# Reading an antibody interface with RNA polymerase subunit delta

The target is the HTH HARE-type domain of the probable DNA-directed RNA polymerase subunit delta from Bacillus cereus.

Target sequence: CSMIEVVHSVLGDKKQATTFNELVQEIAQVLGLSQEQVNAKIAQFYTDLNIDGRFINLGENRWGLRSW

Starting antibody Fv: VH: QVQLVQSGAEVKKPGASVKVSCKASGYTFTDHPIEWVRQAPRQGLEWMGEIMTVFGFYRLNQKFKDRVTMTRDTSTSTVYMELSSLRSEDTAVYYCARLDYKRGLDYWGQGTLVTVSS VL: DIVMTQTPLSLSVTPGQPASISCRSSQSLVYYNGRTSLYWYLHKPGQPPQLLIYEASNRASGVPDRFSGSGSGTDFTLKISRVEAEDVGVYYCMQTREYPLTFGGGTKVEIK

Folding the sequences together gives this model.
């Protein structure tokens, strides 16, 4: 399960705008990632989040689903 | 309205360093990474690296890994690129450009000529 | 690294005639969401590069409709239906599919 698919699921469950830092922490929990693994992946994950098209930055790096 | 304004031209000797600034205005600075692209005389465009203005993390073309650093100051909406251990082949115009994740490099600074000569 | 190969290296075009520039990538530029990470720029001397086409086929704001982009996967084309004097410069393709970002070698367009 990829980080981008996990965030889609997390936002679907939360149904509210969620900060990037909170999303990263939840994804790390779901995928069992160490802090080192998170640090190695965070830049690419942020790039994917912006490009994917299903997610929207609602201001101040708070993210939601475009479908909302 | 979106504008990137770079620092002025520089003349340096081999072995020195140069720090080029790029001040952004007209948009939310942290929503867009800034890319650095250079063009040496009679050459094409070469990507040097990217700074993620939201975090301050940066990625580099491997060619420059040990010689380039990038920083940003969110309070002034300014990014900096420092190239060290300058060589004559580093003579180029250095551009900053805003990355829009859909539209690519949509706004560019005016360019900064850096001349490296002995 | 994704290598971007442009042909031709230069074009000399009679005003009002069409021009066509090819860009080929060493790997697919299609992102997992189906978007194509291919861009075209025009670089005139004394000015910064100007975005013409984004995501292979979309004209940027303010770009005349005589410019069009097409292609998919690894093979892309920029067409100018009728070249005007203001179109002179060097055209570059660029990809953002993966890092490092890479440009094509450029195609110089001149009026003959």
């Amino acid at each position: 399960c990829s980080m981008i698919e996990v965030v889609h699921s997390v936002l679907g469950d939360k149904k509210q705008a969620t900060t990037f830092n909170e999303l990263v922490q939840e994804i790390a929990q779901v995928l069992g990632l160490s802090q080192e693994q998170v640090n190695a992946k965070i830049a690419q994950f942020y790039t994917d989040l912006n490009i994917d098209g299903r997610f929207i930055n609602l201001g101040e790096n708070r993210w939601g689903l475009r479908s909302w | 309205q979106v504008q990137l304004v770079q620092s002025g031209a520089e003349v340096k000797k081999p072995g020195a360093s140069v720090k080029v600034s790029c001040k952004a205005s007209g948009y939310t600075f942290t929503d867009h990474p800034i890319e650095w692209v250079r063009q040496a005389p009679r050459q094409g465009l070469e990507w040097m690296g990217e700074i993620m203005t939201v975090f301050g993390f940066y990625r580099l073309n491997q060619k420059f890994k040990d010689r380039v650093t990038m920083t940003r100051d969110t309070s002034t909406s300014t990014v900096y690129m420092e190239l060290s251990s300058l060589r004559s082949e580093d003579t180029a115009v250095y551009y900053c450009a805003r990355l829009d994740y859909k539209r690519g490099l949509d706004y560019w600074g005016q360019g900064t000529l850096v001349t490296v000569s002995s | 690294d994704i290598v971007m190969t442009q042909t031709p290296l230069s074009l000399s075009v009679t005003p009002g005639q069409p021009a066509s520039i090819s860009c080929r990538s060493s790997q697919s530029l299609v992102y997992y969401n189906g978007r194509t990470s291919l861009y075209w720029y025009l670089h005139k001397p004394g000015q910064p590069p100007q975005l013409l086409i984004y995501e292979a086929s979309n004209r940027a704001s303010g770009v005349p409709d005589r410019f069009s982009g097409s292609g998919s996967g690894t093979d892309f084309t920029l067409k100018i239906s009728r070249v005007e004097a203001e179109d002179v410069g060097v055209y570059y393709c660029m990809q953002t599919r993966e890092y490092p970002l890479t440009f094509g070698g450029g195609t110089k367009v001149e009026i003959k």

Numbering is sequential along each chain. Antibody residues are marked heavy or light, and all others belong to the target.

The site centers on a helical stretch from I42 to D52. In CDR-H2, heavy M52, V54, F55, F57 and R59 cover a patch formed by the target's I42, A43, Y46 and nearby F20. Heavy Y101, in CDR-H3, lies across T47, N50 and I51. In CDR-L1, light Y31, Y32, N33 and R35 offer hydrogen bonds around the target's D48, I51 and D52.

All structures here are modelled, and each effect on binding is a computed judgment of the interface rather than a measurement. Every swap is made on the current lead, initially the starting design.

## Trial 1: Heavy V54I

Heavy V54I leaves predicted affinity about the same. Isoleucine adds a carbon but rests against Y46 just as valine does. Elsewhere, heavy F57 loses contact with I42 and heavy R59 with A43. The extra bulk brings no evident benefit, so valine stays.

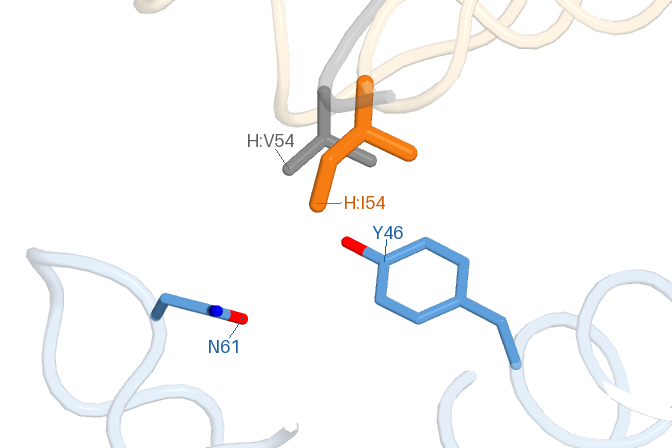
Heavy V54I beside Y46 and N61, with the old side chain gray, the new one orange and target residues blue. Throughout, dashed lines are the polar contacts of just the one model drawn; the text follows the consensus of the predictions, so the two can differ.

## Trial 2: Light Y32E

Light Y32E is expected to reduce affinity sharply. The tyrosine lies against I4 and D52 and hydrogen-bonds to D52, whereas the glutamate variant cannot be placed reliably on the target. A plausible cause is repulsion between the new negative charge and the acidic D48 and D52. The swap is dropped.

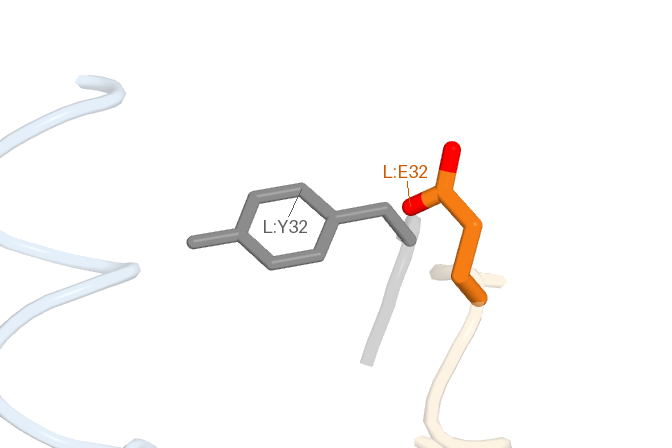
Light Y32E, with the old binder laid onto the new pose and no target residue close enough to draw.

## Trial 3: Heavy F55L

With heavy F55L, predicted affinity increases. Phenylalanine touches F20 and Y46; leucine keeps the F20 contact, and neighboring heavy V54 now reaches F20 too. A smaller hydrophobic side chain may let this part of CDR-H2 settle more comfortably against the target's ring. This variant becomes the current lead.

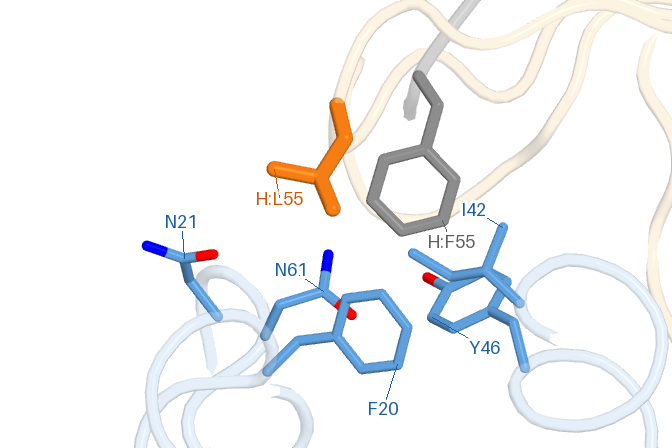
Heavy F55L among F20, N21, I42, Y46 and N61.

## Trial 4: Heavy T30Y

Heavy T30Y brings a large decrease in predicted affinity. In the current lead, this CDR-H1 threonine hydrogen-bonds through its backbone to N61. With tyrosine, no dependable binding arrangement emerges. Tyrosine has the same backbone atoms, so its bulky ring is the likelier problem, though no contacts are available to confirm that. Threonine is retained.

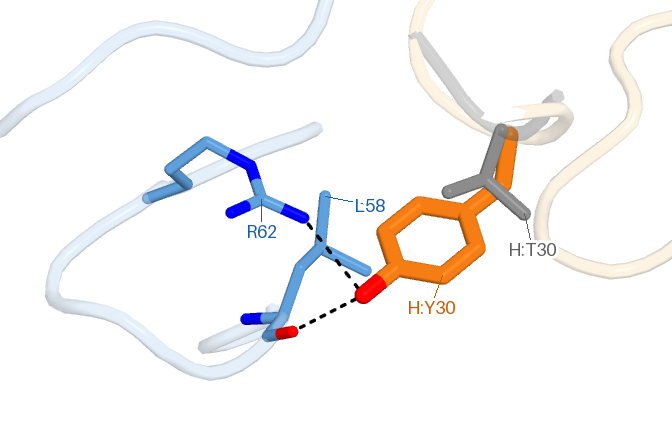
Heavy T30Y with L58 and R62, the old binder superimposed on the new pose.

## Trial 5: Heavy Y101F

Heavy Y101F makes little difference to predicted affinity. Either ring lies across Y46, T47, N50 and I51, suggesting that the hydroxyl is dispensable. The backbones of heavy T30 and heavy D31 gain hydrogen bonds to Y46, and heavy L55 reaches I42, while light R35 loses its hold on I51. The current lead stands.

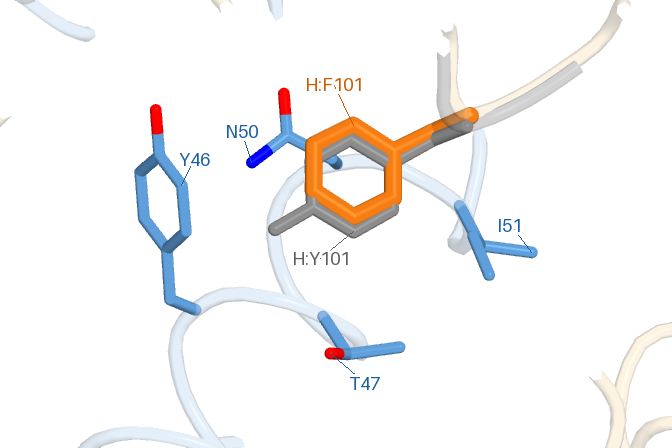
Heavy Y101F against Y46, T47, N50 and I51.

## Trial 6: Light S37L

Light S37L is expected to enhance affinity. The CDR-L1 serine has no consistent target contact, while leucine just grazes I51, a suitably hydrophobic partner. Across the interface, heavy R59 gains hydrogen bonds to Q44, T47 and the A43 backbone. Meanwhile, the bonds from heavy T30 to N61 and heavy D31 to N57 disappear, as does the contact of heavy V54 with F20.

Because leucine itself touches so little, the benefit may come partly from a shift in how the whole antibody sits. The swap is carried forward.

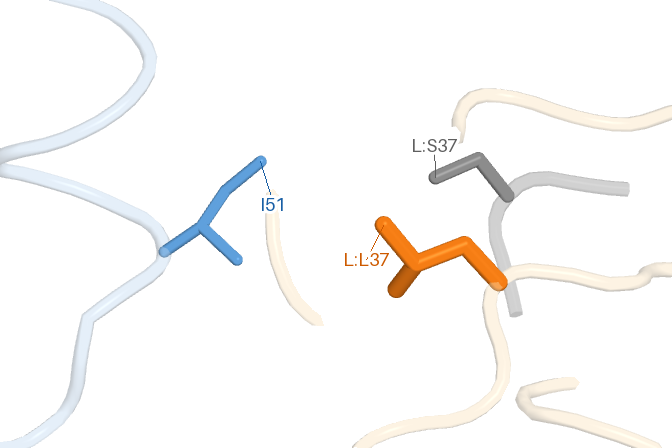
Light S37L next to I51.

## Trial 7: Heavy Y101F

Heavy Y101F, now alongside light L37, leaves predicted affinity essentially unchanged. Phenylalanine preserves the contacts with T47, N50 and I51 and adds Y46, which tyrosine does not reach in this lead. An added contact need not mean a better interface, and the swap is not kept.

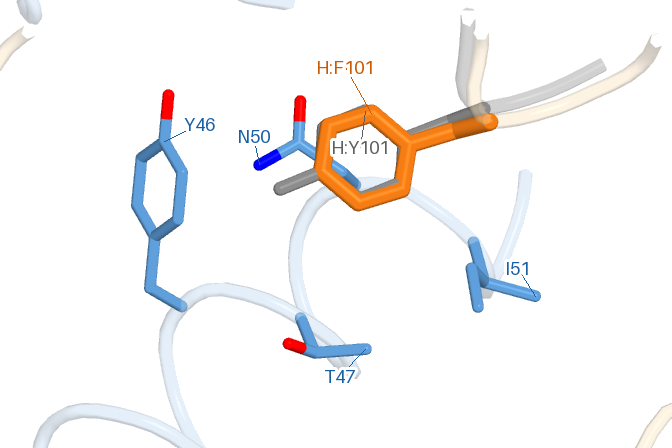
Heavy Y101F with Y46, T47, N50 and I51 alongside.

## Trial 8: Light R35F

After light R35F, predicted affinity decreases. Arginine hydrogen-bonds to the backbone of I51, whereas phenylalanine only brushes that residue. Backbone carbonyls near the end of a helix are often free to accept hydrogen bonds, and a phenyl ring has no donor to offer, which may explain the cost. Heavy D31 regains its bond to N57, but that does not compensate. Arginine stays.

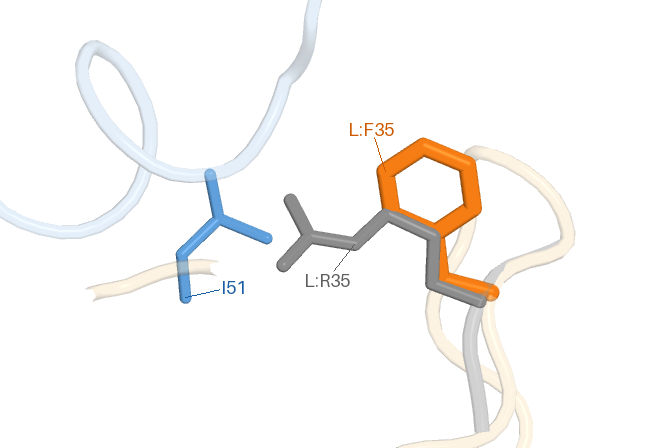
Light R35F beside I51.

## Trial 9: Light Y31H

Light Y31H is expected to have little effect on affinity. Histidine keeps tyrosine's contact with I51 but loses the hydrogen bond to D48. Heavy Y101 also parts from T47, light Y32 from I4, and light N33 from the D52 backbone. In exchange, heavy D31 bonds to N57 and the N61 backbone, and heavy L55 meets N21. These shifts may offset each other. The current lead is unchanged.

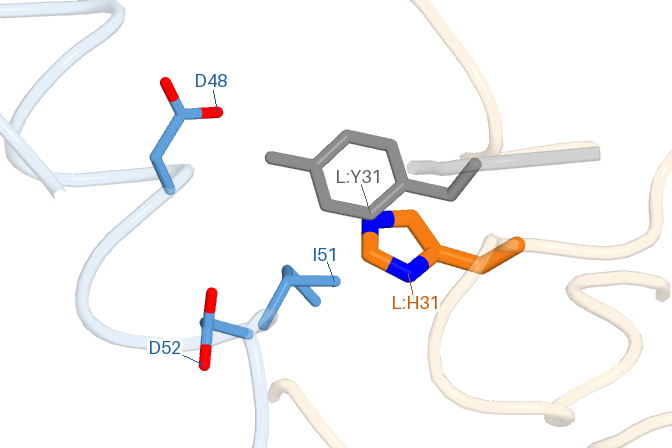
Light Y31H near D48, I51 and D52.

## Trial 10: Heavy M52I

Heavy M52I increases predicted affinity. Both side chains sit against A43 and Y46, and the only new contact is between heavy Y101 and Y46. Isoleucine is branched and less flexible than methionine, so it may provide a firmer hydrophobic surface for the same partners. It joins the current lead.

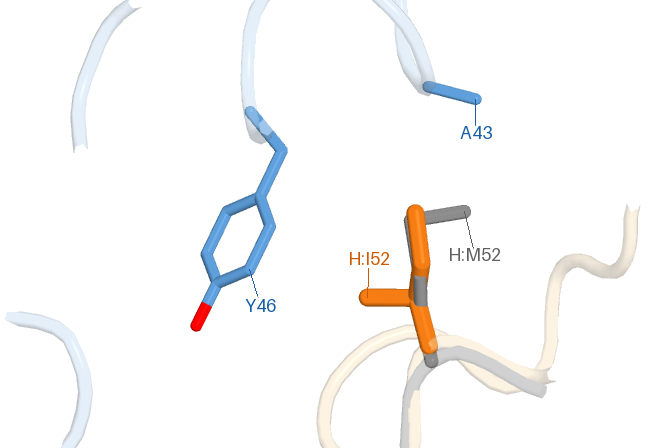
Heavy M52I facing A43 and Y46.

## Trial 11: Heavy Y101F

With heavy I52 in place, heavy Y101F holds predicted affinity about level. Contacts with Y46, T47, N50 and I51 are all preserved. The same outcome in three backgrounds strengthens the inference that the hydroxyl contributes little. Tyrosine remains.

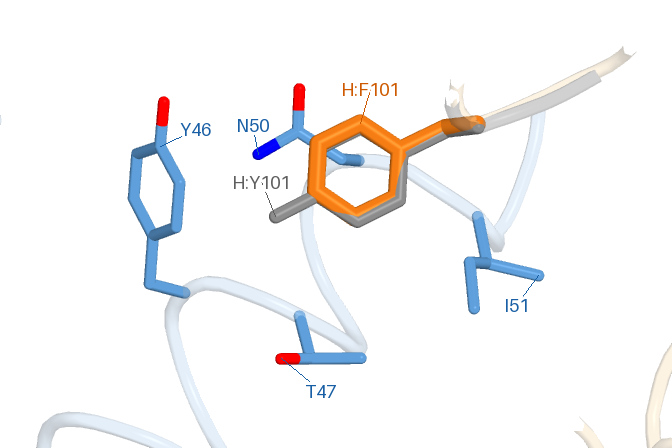
Heavy Y101F and the target's Y46, T47, N50 and I51.

## Trial 12: Heavy F57V

The swap heavy F57V is expected to enhance affinity. Phenylalanine leans on I42, while the much smaller valine only skims A43. The contacts do not explain the gain, although a large ring could be awkward to accommodate at this edge of the site. Valine is carried forward.

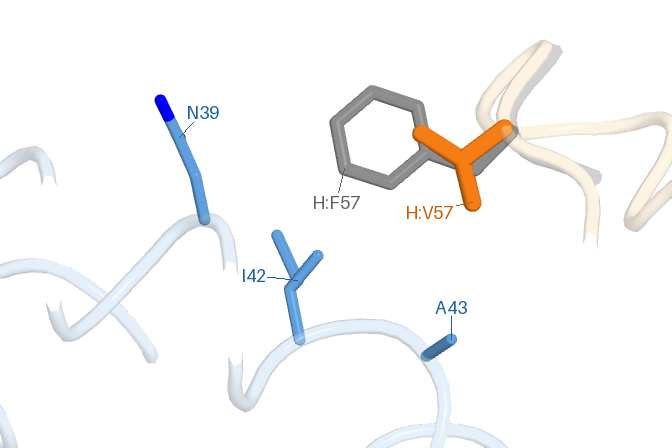
Heavy F57V near N39, I42 and A43.

## Trial 13: Light Y32W

Light Y32W produces no clear change in predicted affinity. Tryptophan, also a hydrogen-bond donor, keeps the bond to D52, and its larger ring rests on I4 and D48 instead of D52. Heavy D31 gains a bond to N57 and light Y99 meets T47, while heavy R59 loses its bond to the A43 backbone. The current lead keeps tyrosine.

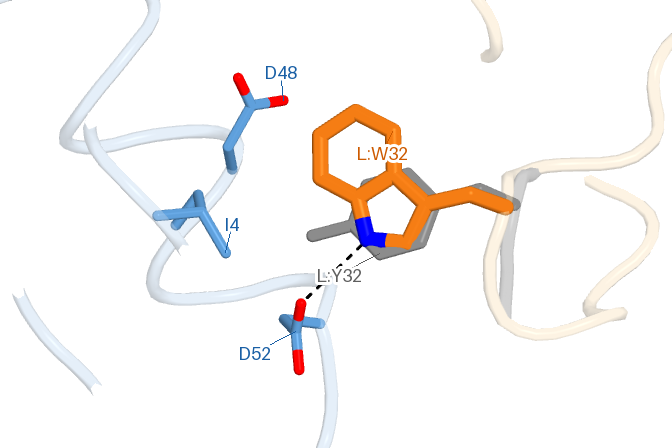
Light Y32W among I4, D48 and D52.

## Trial 14: Heavy D31N

For heavy D31N, predicted affinity stays about where it was. Aspartate and asparagine have similar shapes, and both make only glancing contact with Y46 and N57. The negative charge seems to matter little at this peripheral position, and the swap is set aside.

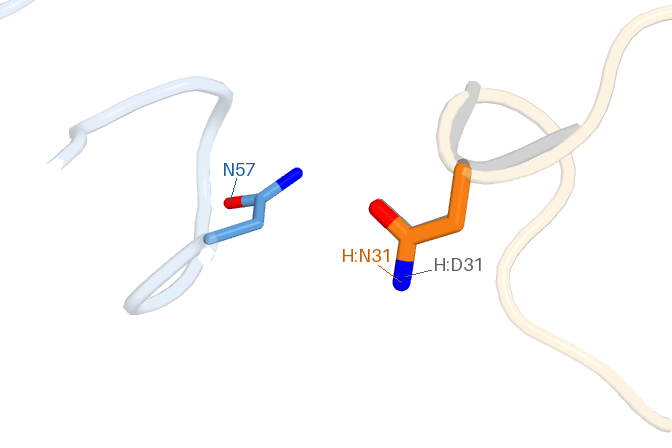
Heavy D31N beside N57.

## Trial 15: Light Y32V

Light Y32V is expected to leave affinity much the same. Valine gives up the packing and hydrogen bond with D52 and finds no lasting partner. As with tryptophan, heavy D31 bonds to N57, light Y99 touches T47, and heavy R59 loses its bond to the A43 backbone. The tyrosine's contacts appear expendable, but the current lead stands.

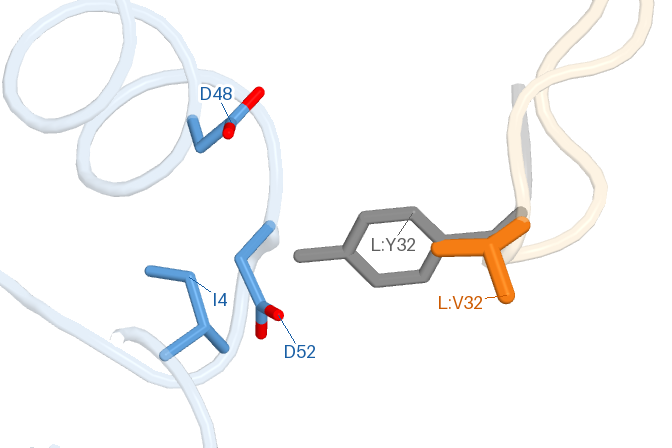
Light Y32V with I4, D48 and D52.

## Trial 16: Heavy R59Q

Heavy R59Q is expected to reduce affinity. Arginine lies against A43 and hydrogen-bonds to its backbone, to Q44 and to T47. Glutamine retains only the packing, probably because it is shorter and has fewer donor groups. A new bond from light Y99 to T47 does not make up the difference, so arginine is kept.

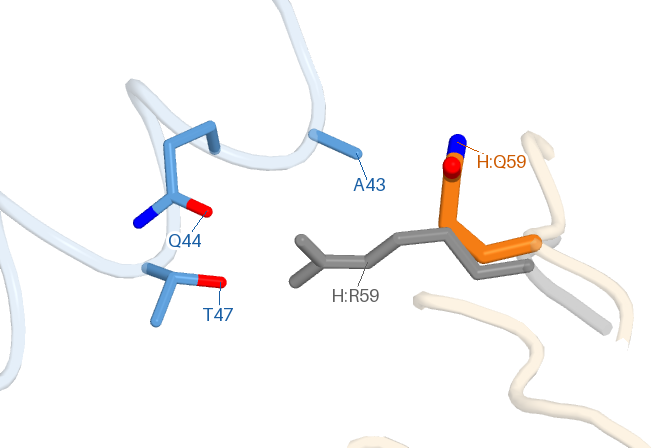
Heavy R59Q facing A43, Q44 and T47.

## Trial 17: Light Y32N

With light Y32N, predicted affinity hardly moves. Asparagine loses tyrosine's interactions with D52 and makes no stable replacement. Since neutral side chains of quite different sizes are tolerated here, charge is the likeliest explanation for the glutamate result, although that swap was made on an earlier lead. Tyrosine stays.

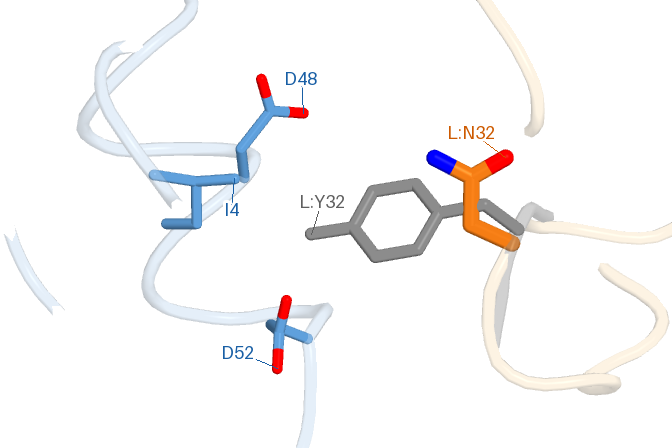
Light Y32N near I4, D48 and D52.

## The final design

The best design combines heavy M52I, heavy F55L, heavy F57V and light S37L. Its predicted affinity is far higher than that of the start, and its interface is modelled with confidence.

Final sequence: VH: QVQLVQSGAEVKKPGASVKVSCKASGYTFTDHPIEWVRQAPRQGLEWMGEIITVLGVYRLNQKFKDRVTMTRDTSTSTVYMELSSLRSEDTAVYYCARLDYKRGLDYWGQGTLVTVSS VL: DIVMTQTPLSLSVTPGQPASISCRSSQSLVYYNGRTLLYWYLHKPGQPPQLLIYEASNRASGVPDRFSGSGSGTDFTLKISRVEAEDVGVYYCMQTREYPLTFGGGTKVEIK

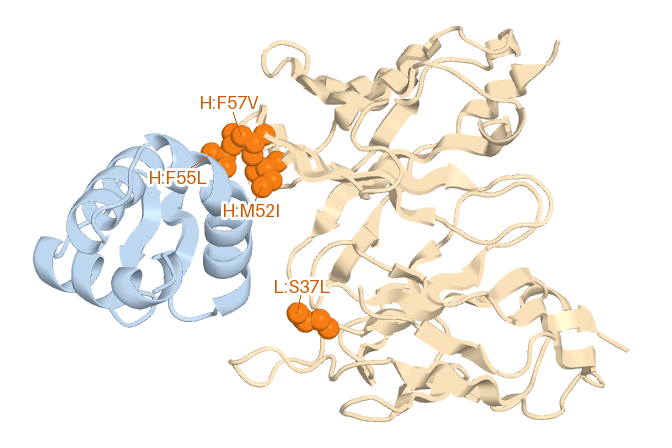
The whole final complex, with the target pale blue, the binder pale orange and side chains that differ from the start as orange spheres.

## What this target wants from a binder

Around F20, A43 and Y46, the predictions favor compact, branched hydrophobic side chains: isoleucine at heavy 52, leucine at heavy 55 and valine at heavy 57, with valine sufficient at heavy 54. An aromatic ring at heavy 101, either tyrosine or phenylalanine, covers Y46, T47, N50 and I51. Beside I51, leucine is preferred to serine at light 37.

For polar contacts, the predictions favor long hydrogen-bond donors: heavy R59 for Q44, T47 and the A43 backbone, and light R35 for the I51 backbone. Light Y31, Y32 and N33 complete the interface around the target's D48, I51 and D52. Light 31 tolerates histidine and light 32 accepts varied neutral residues, while light 33 is untested.

The swaps to avoid, on these predictions, are those that strip either arginine of its hydrogen bonds and, above all, those that put a negative charge at light 32 or a bulky ring at heavy 30.